The target is a Clp protease N-terminal domain-containing protein from Actinomycetospora. The site spans its N-terminal tail, several loops and neighboring helices, where nonpolar patches lie among arginines. Our starting point is a helical minibinder of 91 residues.

Target: MTAHGLRVPFWPGIATAREIAAAGGDRSVGTQHVLQALLRHGDTDAATILRTAGADEASVVAALAGIAGTGCRTGAVPTERIPVSPRVLALIRTAGHPSAAHGKVSDLEVLRALLRDDEPSLARLVLSALGAERHLLHALPTDRVDDGGGDLVGA

Starting binder: MTLEELEEKVEEILDKYDVEMEAGEVYEDIMELYEDNYDELIELTEKEFGVKFEEEDEEDYTPNSAIMQLIQEMVYDVGGEKTRQKRIYIT

The two are predicted to dock like this:
């Protein structure tokens, strides 16, 4: 594996997700923290879509506690050393379209990547438990039919 | 540390637990391995990927993510299909 395989497009929300993981006593940044970071960014289209689907931050936190329990980190590392899980790394790589090469990944692109069918995740389990998944898949079609130029307009 | 030594540590973790029933415990031990061996894992990962991490690259999350990629590959190689099926709880 080369150094090129280690780089991911920049998503500014990763710092928020890392802070959420640290505050919860978690040892890595998981898809559940990505979901919470999207909601923490309040005034975005991604956050609005999530809340409209019934997945507000309080509901997400409560559902997580029911599914995964709460983390307890005893040998604390600095927040900046908390690793991004391989699942989140893959998520961000697939959210970073070639048309956004070198650019930033948007919150909406990250939300779309979270909903991808072939990537089971804690975030998906939470969204399913809240009954939000069908609304989100309708609002944000995630079927990749191959060409990398997905069309967000229209039904 | 060497790749063989990392493999032995991962194997010890996977042998302690029933992965299907105790995936969360596997996760906690894998993360402890990461935390306790960070400096050695940096060196091993640099060797395996043929790179040098700069200390200032921490904000671009490459070193931490590269270590976890190496550990994940080792977990799947040692543990096989059952660890892949439980990946949402392990890494």
């Amino acid at each position: 594996m080369t150094a090129h395989g280690l780089r991911v497009p920049f998503w500014p929300g990763i710092a928020t997700a890392r802070e959420i993981a640290a505050a919860g006593g978690d040892r890595s940044v998981g898809t559940q923290h990505v979901l919470q970071a999207l909601l923490r960014h309040g005034d975005t289209d991604a956050a609005t879509i999530l809340r409209t689907a019934g997945a507000d931050e309080a509901s997400v936190v409560a559902a997580l506690a029911g599914i995964a329990g709460t983390g307890c980190r005893t040998g604390a590392v600095p927040t900046e050393r908390i690793p991004v899980s391989p699942r989140v790394l893959a998520l961000i790589r697939t959210a970073g379209h070639p048309s956004a090469a070198h650019g930033k990944v948007s919150d909406l692109e990250v939300l779309r990547a979270l909903l991808r069918d072939d990537e089971p995740s804690l975030a998906r389990l939470v969204l399913s438990a809240l009954g939000a998944e069908r609304h989100l898949l309708h609002a944000l079609p995630t079927d990749r039919v191959d060409d990398g130029g997905g069309d967000l307009v229209g039904a | 540390m060497t790749l063989e030594e990392l493999e032995e540590k991962v194997e010890e973790i996977l042998d302690k637990y029933d992965v299907e029933m105790e995936a969360g415990e596997v996760y906690e031990d894998i993360m402890e391995l990461y935390e306790d061996n960070y400096d050695e894992l940096i060196e091993l990962t640099e060797k395996e990927f043929g790179v040098k991490f700069e200390e200032e690259d921490e904000e671009d999350y490459t070193p931490n993510s590269a270590i976890m990629q190496l550990i994940q590959e080792m977990v799947y190689d040692v543990g096989g299909e059952k660890t892949r099926q439980k990946r949402i709880y392990i890494t």

Nothing here was measured in the lab: all structures and binding effects are computational predictions. Each trial changes the template, meaning the best binder so far, and is compared with it.

## Trial 1: Y27L+N64E+S65D+R87E

Binder Y27 hydrogen-bonds to target S28, and binder N64 to the target's E80 backbone. Binder S65 and R87 touch target L89 and P120, respectively. Predicted affinity after these changes: sharply reduced.

No reliable bound structure emerges. Removing hydrogen bonds while adding three acids may be too disruptive, but we can't single out a cause.

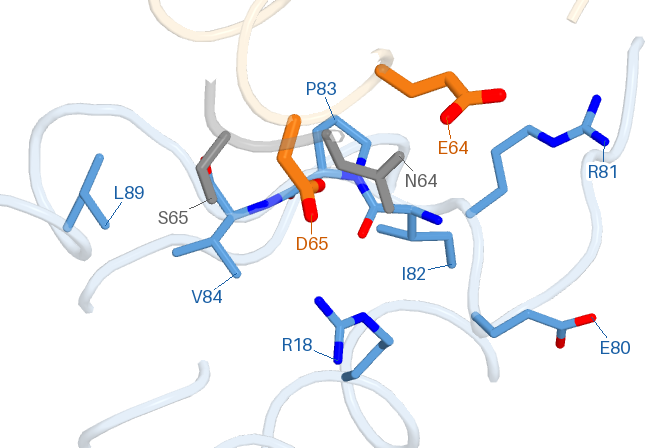
N64E and S65D overlaid on the earlier pose near target R18, E80 and L89, with old side chains gray, new ones orange and target residues blue. These views use one predicted model apiece and draw its polar contacts as dashes; some don't hold up in repeat predictions, and the text doesn't count them.

## Trial 2: S65V+R87Y

Binder S65, in helix 3, lies against target L89, and binder R87, in helix 4, against target P120. The model says this pair strengthens the interface.

The binder shifts, setting V65 against target V84 and Y87 against target P86. Both new side chains plausibly suit these nonpolar surfaces better, though their contributions can't be separated. This becomes the template.

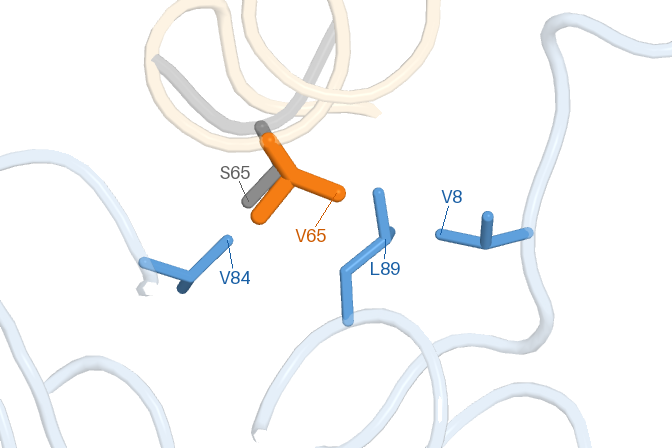
S65V near target V8, V84 and L89, with the old binder overlaid on the new pose.

## Trial 3: M31R+M68F+L70Y+D77N

Binder M31 rests on target R27 and P83, and binder M68 on target P83, V84 and P86. The binder's L70 only grazes the target, and its D77 has no lasting contact. When you make these changes, predicted affinity falls steeply.

The binder finds no convincing placement. An arginine beside target R27 could be repelled, and a rigid ring may fit worse than flexible methionine.

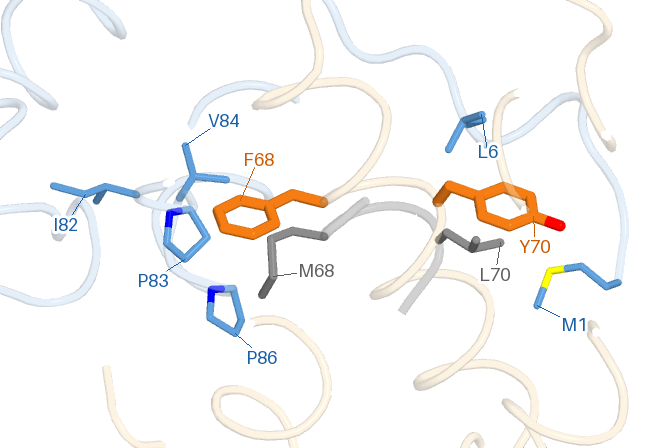
M68F and L70Y overlaid on the earlier pose near target L6, P83, V84 and P86.

## Trial 4: N64L+E73D

Binder N64 hydrogen-bonds to target R18 and touches target P83, while binder E73 just brushes target R93. With this pair, computed binding gets much worse.

Binder L64 lies against target R81 and P83, but its side chain cannot hydrogen-bond. The pose shifts, binder V65 loses target V84, and binder D73 holds no contact. Losing the amide at 64 is a likely cost.

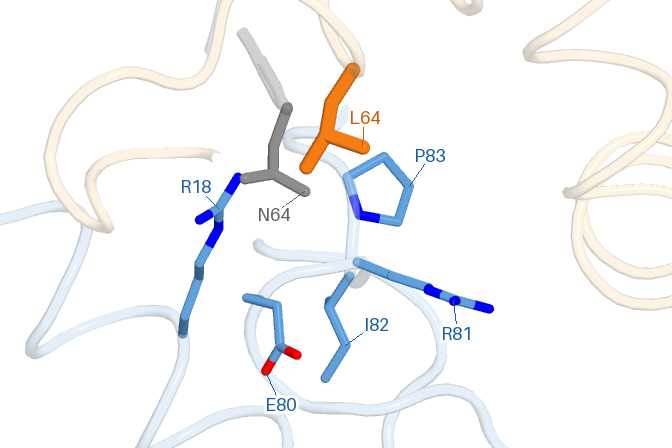
N64L beside target R18, R81 and P83.

## Trial 5: Y34F+Y38I+D77R+Y89F

Binder Y34 and Y38, in helix 2, both lean on target R81, and Y34 also hydrogen-bonds to its backbone. Binder Y89 touches target R87 and E119, while binder D77 has no steady partner. Expected affinity after these changes: greatly reduced.

There is no dependable pose to inspect. Phenylalanine lacks the hydroxyl that binder Y34 bonds through, which makes it one suspect among four.

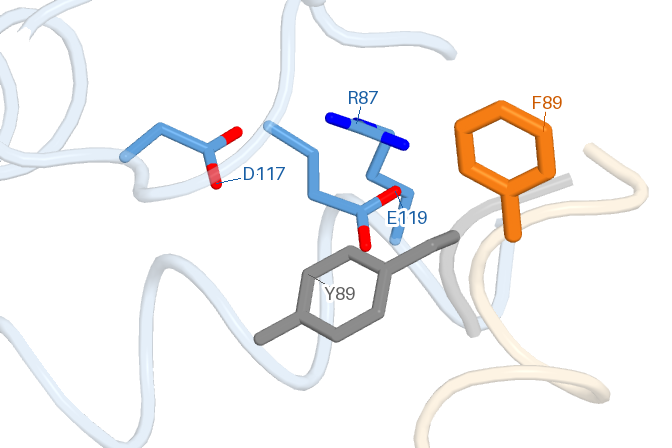
Y89F near target R87, D117 and E119.

## Trial 6: M31Y+Y34F+A66M

Binder M31 and Y34 flank target P83, also reaching target R27 and R81, respectively. Binder A66 makes no consistent contact. The model says these changes severely weaken the interface.

The binder docks differently, with Y31 on target R81, M66 on target F10 and F34 without a stable partner. The original arrangement may depend on the helix 2 residues just replaced.

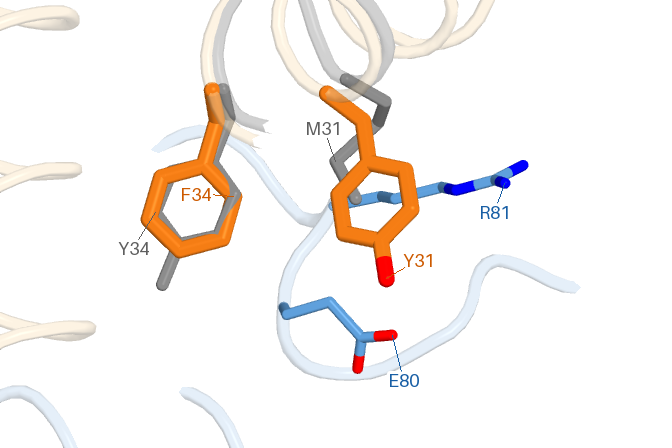
M31Y and Y34F near target E80 and R81, with the old binder overlaid on the new pose.

## Trial 7: Y27F+E28N

Binder Y27 hydrogen-bonds to target S28 and touches target P86. Next door, binder E28 forms a salt bridge with target R27. When you put in both changes, predicted affinity drops a long way.

No trustworthy complex results. These modest-looking swaps remove a hydroxyl and a charge, which probably undoes both polar links to this target loop.

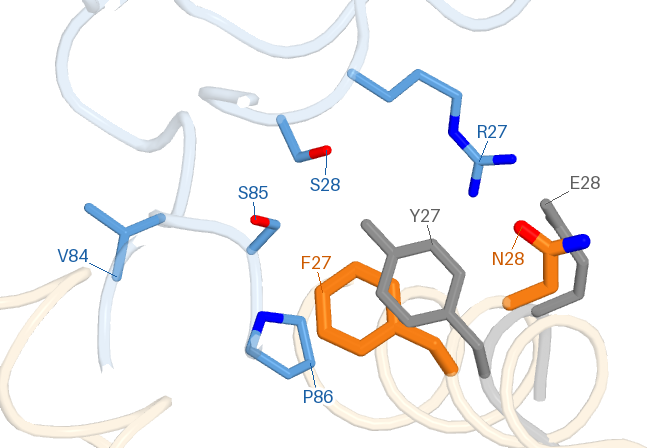
Y27F and E28N overlaid on the earlier pose near target R27, S28 and P86.

## Trial 8: N64Q+M74L+I88M

Binder N64 bonds to target R18, binder M74 has no regular contact, and binder I88 sits against target P86, R87 and A90. Here, modelled binding stays about where it was.

Binder Q64 touches target R18 and hydrogen-bonds to the target's E80 backbone, suggesting that a longer amide is tolerated. Binder L74 reaches target M1, while binder M88 loosens its hold. Gains and losses may cancel, and the template stays.

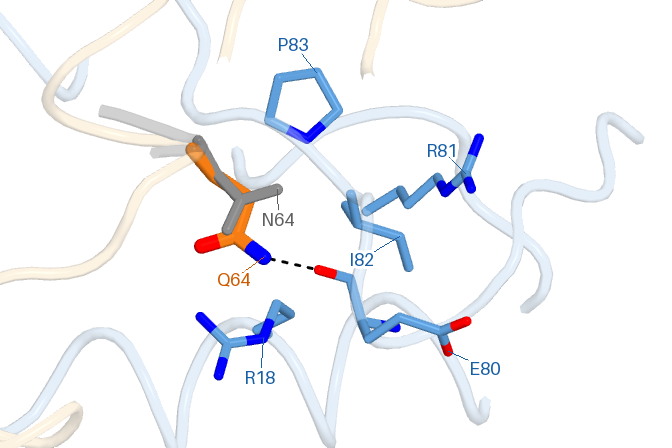
N64Q among target R18, E80, R81 and I82.

## Trial 9: N64L+Q72H+E73D+Y87H

This repeats the pair from trial 4, near target R18 and R93. It also replaces binder Q72, on target L89, and binder Y87, on target P86. Predicted affinity after all four: heavily reduced.

The binder's position becomes uncertain. Since N64L+E73D already fares badly, we learn little about the histidines.

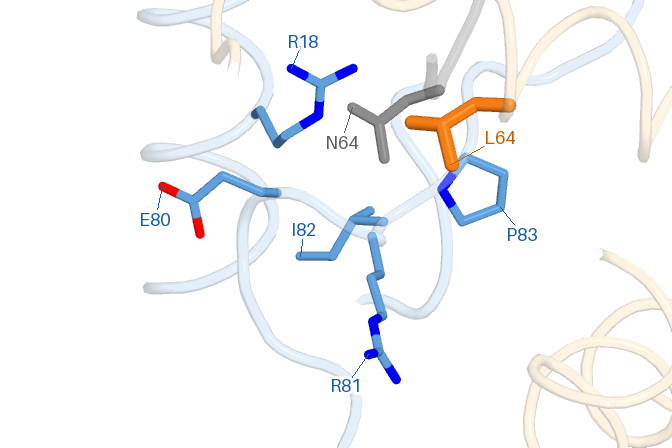
N64L near target R18, E80 and P83.

## Trial 10: T62M+Q69E+Y89F+T91N

Binder T62 has no steady partner, binder Q69 touches target L6 and L89, and binder Y89 meets target R87 and E119. The binder's last residue, T91, rests on target P86 and bonds to the target's R87 backbone. The model says this set strengthens the interface.

Binder M62 now reaches a nonpolar patch at target F10, I14 and A15, and binder E69 forms a salt bridge with target R93. Binder N91 hydrogen-bonds to target T31, Q32 and S85. Any of these could help. Binder F89 keeps the tyrosine's contacts, so that hydroxyl seems dispensable. All four changes join the template.

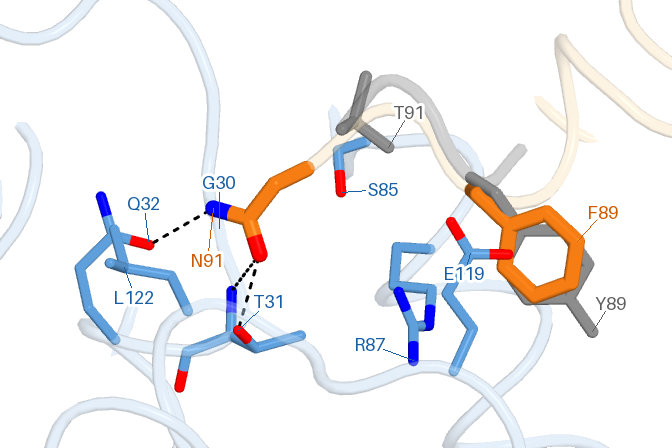
T91N and Y89F near target T31, Q32, S85, R87 and E119.

## Trial 11: Y34F+Y38I

Both binder tyrosines still lie on target R81, with Y34 bonded to its backbone. When you replace just these two, expected affinity plunges.

No credible pose remains, so this pair is damaging without the other changes from trial 5. The missing hydrogen bond, the lost ring against the arginine, or both may be responsible.

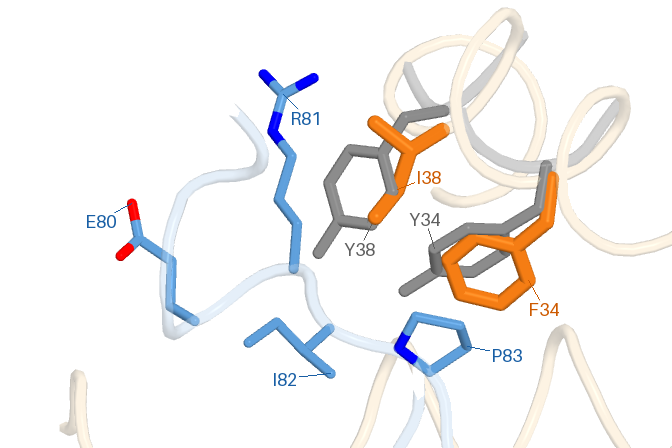
Y34F and Y38I overlaid on the earlier pose near target R81 and P83.

## Trial 12: E56D+E69N+F89A+N91T

Binder E56 has no stable contact, and binder E69 pairs with target R93. Binder F89 covers target R87 and E119, while binder N91 bonds to target T31, Q32 and S85. As for this combination, predicted binding gets far worse.

Binder N69 offers target R93 only a hydrogen bond, although binder E73 picks up a salt bridge there. Binder A89 loses the ring's packing, and binder T91 gives up all three of the asparagine's partners. These losses probably add up.

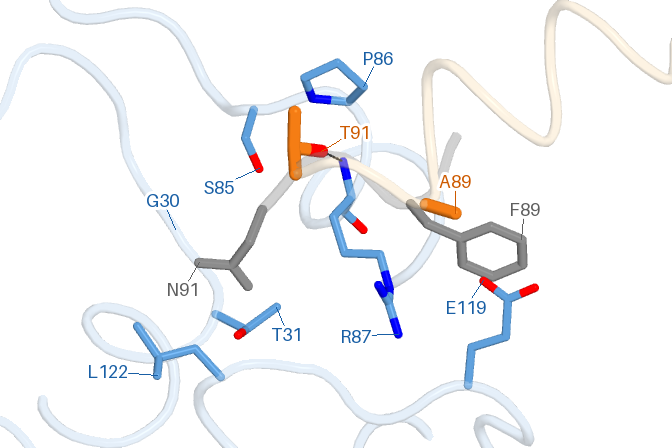
N91T and F89A near target T31, S85, R87 and E119.

## Trial 13: P63V+A66E+Q72N

All three sit in binder helix 3. P63 and A66 have no lasting target contacts, while Q72 touches target L89. Computed affinity after these changes: improved.

The pose shifts, and binder E66 lies along target L6 and R7, hydrogen-bonding to the backbone of target R7 and V8. A carboxylate suits exposed backbone NH groups, so it may secure the tail. Binder V63 has no steady partner, though removing proline could stabilize the helix, and binder N72 makes only glancing contact. The template takes all three.

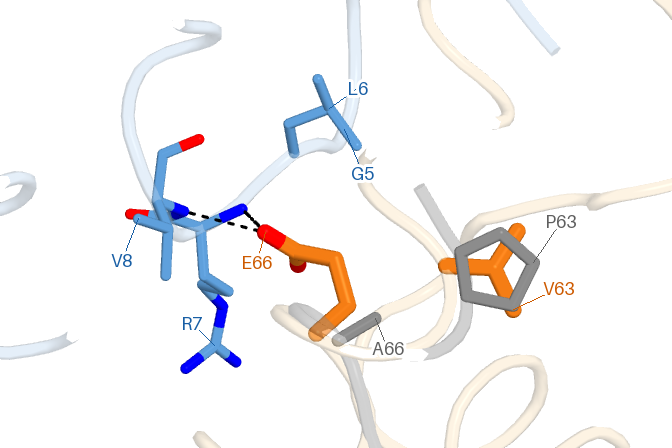
A66E and P63V near target L6, R7 and V8.

## Trial 14: E59K+E66Y+N72Y+I88L

Binder E59 and E66 both hydrogen-bond to the backbone of the target's tail. Binder N72 skims target P86 and L89, and binder I88 touches target A90. The model says these changes greatly weaken the interface.

The complex has no well-defined structure. Losing both glutamates may release the tail, though the other two swaps could contribute.

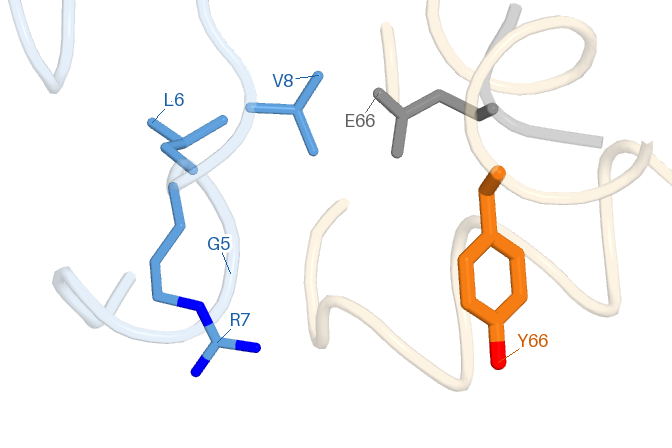
E66Y beside target L6, R7 and V8.

## Trial 15: N64E+I90S+N91H

Binder N64 bonds to target R18 and the backbone of target E80 and I82. Binder I90 rests on target P86, and binder N91 bonds to target T31, Q32, S85 and L122. When you make these changes, predicted affinity falls sharply.

Binder E64 gains a salt bridge with target R18 but loses the backbone bonds. Binder S90 loses steady contact, and binder H91 keeps only its backbone bond to target S85. One new charge pair apparently cannot offset so many losses.

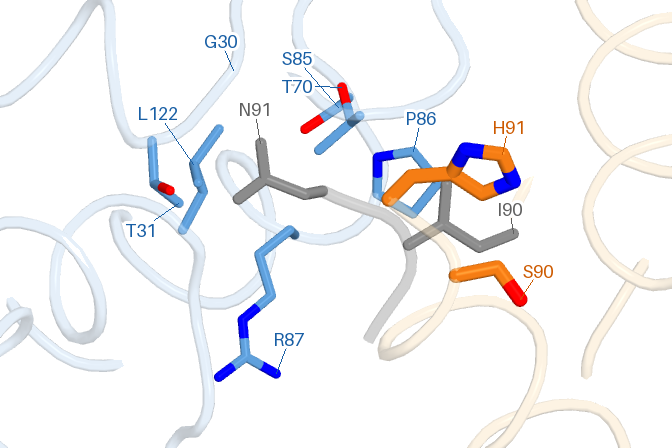
N91H and I90S near target T31, S85, P86 and L122.

## What this target wants

The best design comes from trial 13 and carries T62M+P63V+S65V+A66E+Q69E+Q72N+R87Y+Y89F+T91N. It is predicted to bind far better than the starting binder, with a confidently modelled interface.

Final binder: MTLEELEEKVEEILDKYDVEMEAGEVYEDIMELYEDNYDELIELTEKEFGVKFEEEDEEDYMVNVEIMELINEMVYDVGGEKTRQKYIFIN

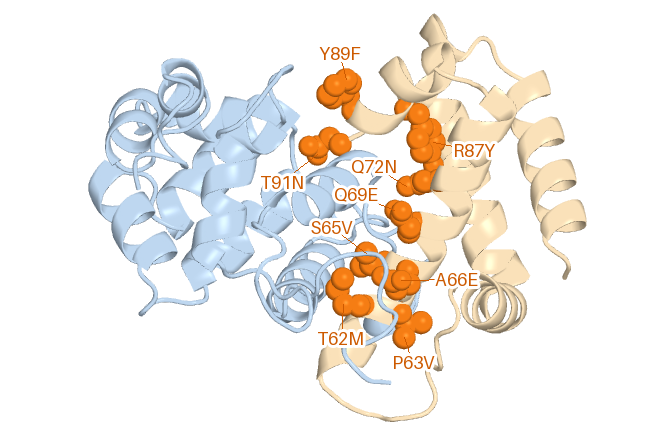
The final complex, with the target pale blue, the binder pale orange and side chains that differ from the start as orange spheres.

Because changes came in groups, advice on single positions is inference. In binder helix 2, the predictions favor keeping Y27 and E28 against target S28 and R27, methionine at 31, and Y34 and Y38 against target R81.

In binder helix 3, they favor nonpolar side chains at 62, 65 and 68, facing target F10, V84 and P83, respectively. Binder 64 suits a neutral amide, while glutamates at 59 and 66 hold the target's tail and another at 69 pairs with target R93.

At the binder's C-terminal end, they favor Y87 and I90 on target P86, an aromatic ring at 89, and asparagine at 91 for target T31 and Q32.

The predictions argue against stripping the hydroxyls from binder Y27 and Y34, putting leucine or glutamate at 64, or trading established hydrogen bonds for extra bulk or charge.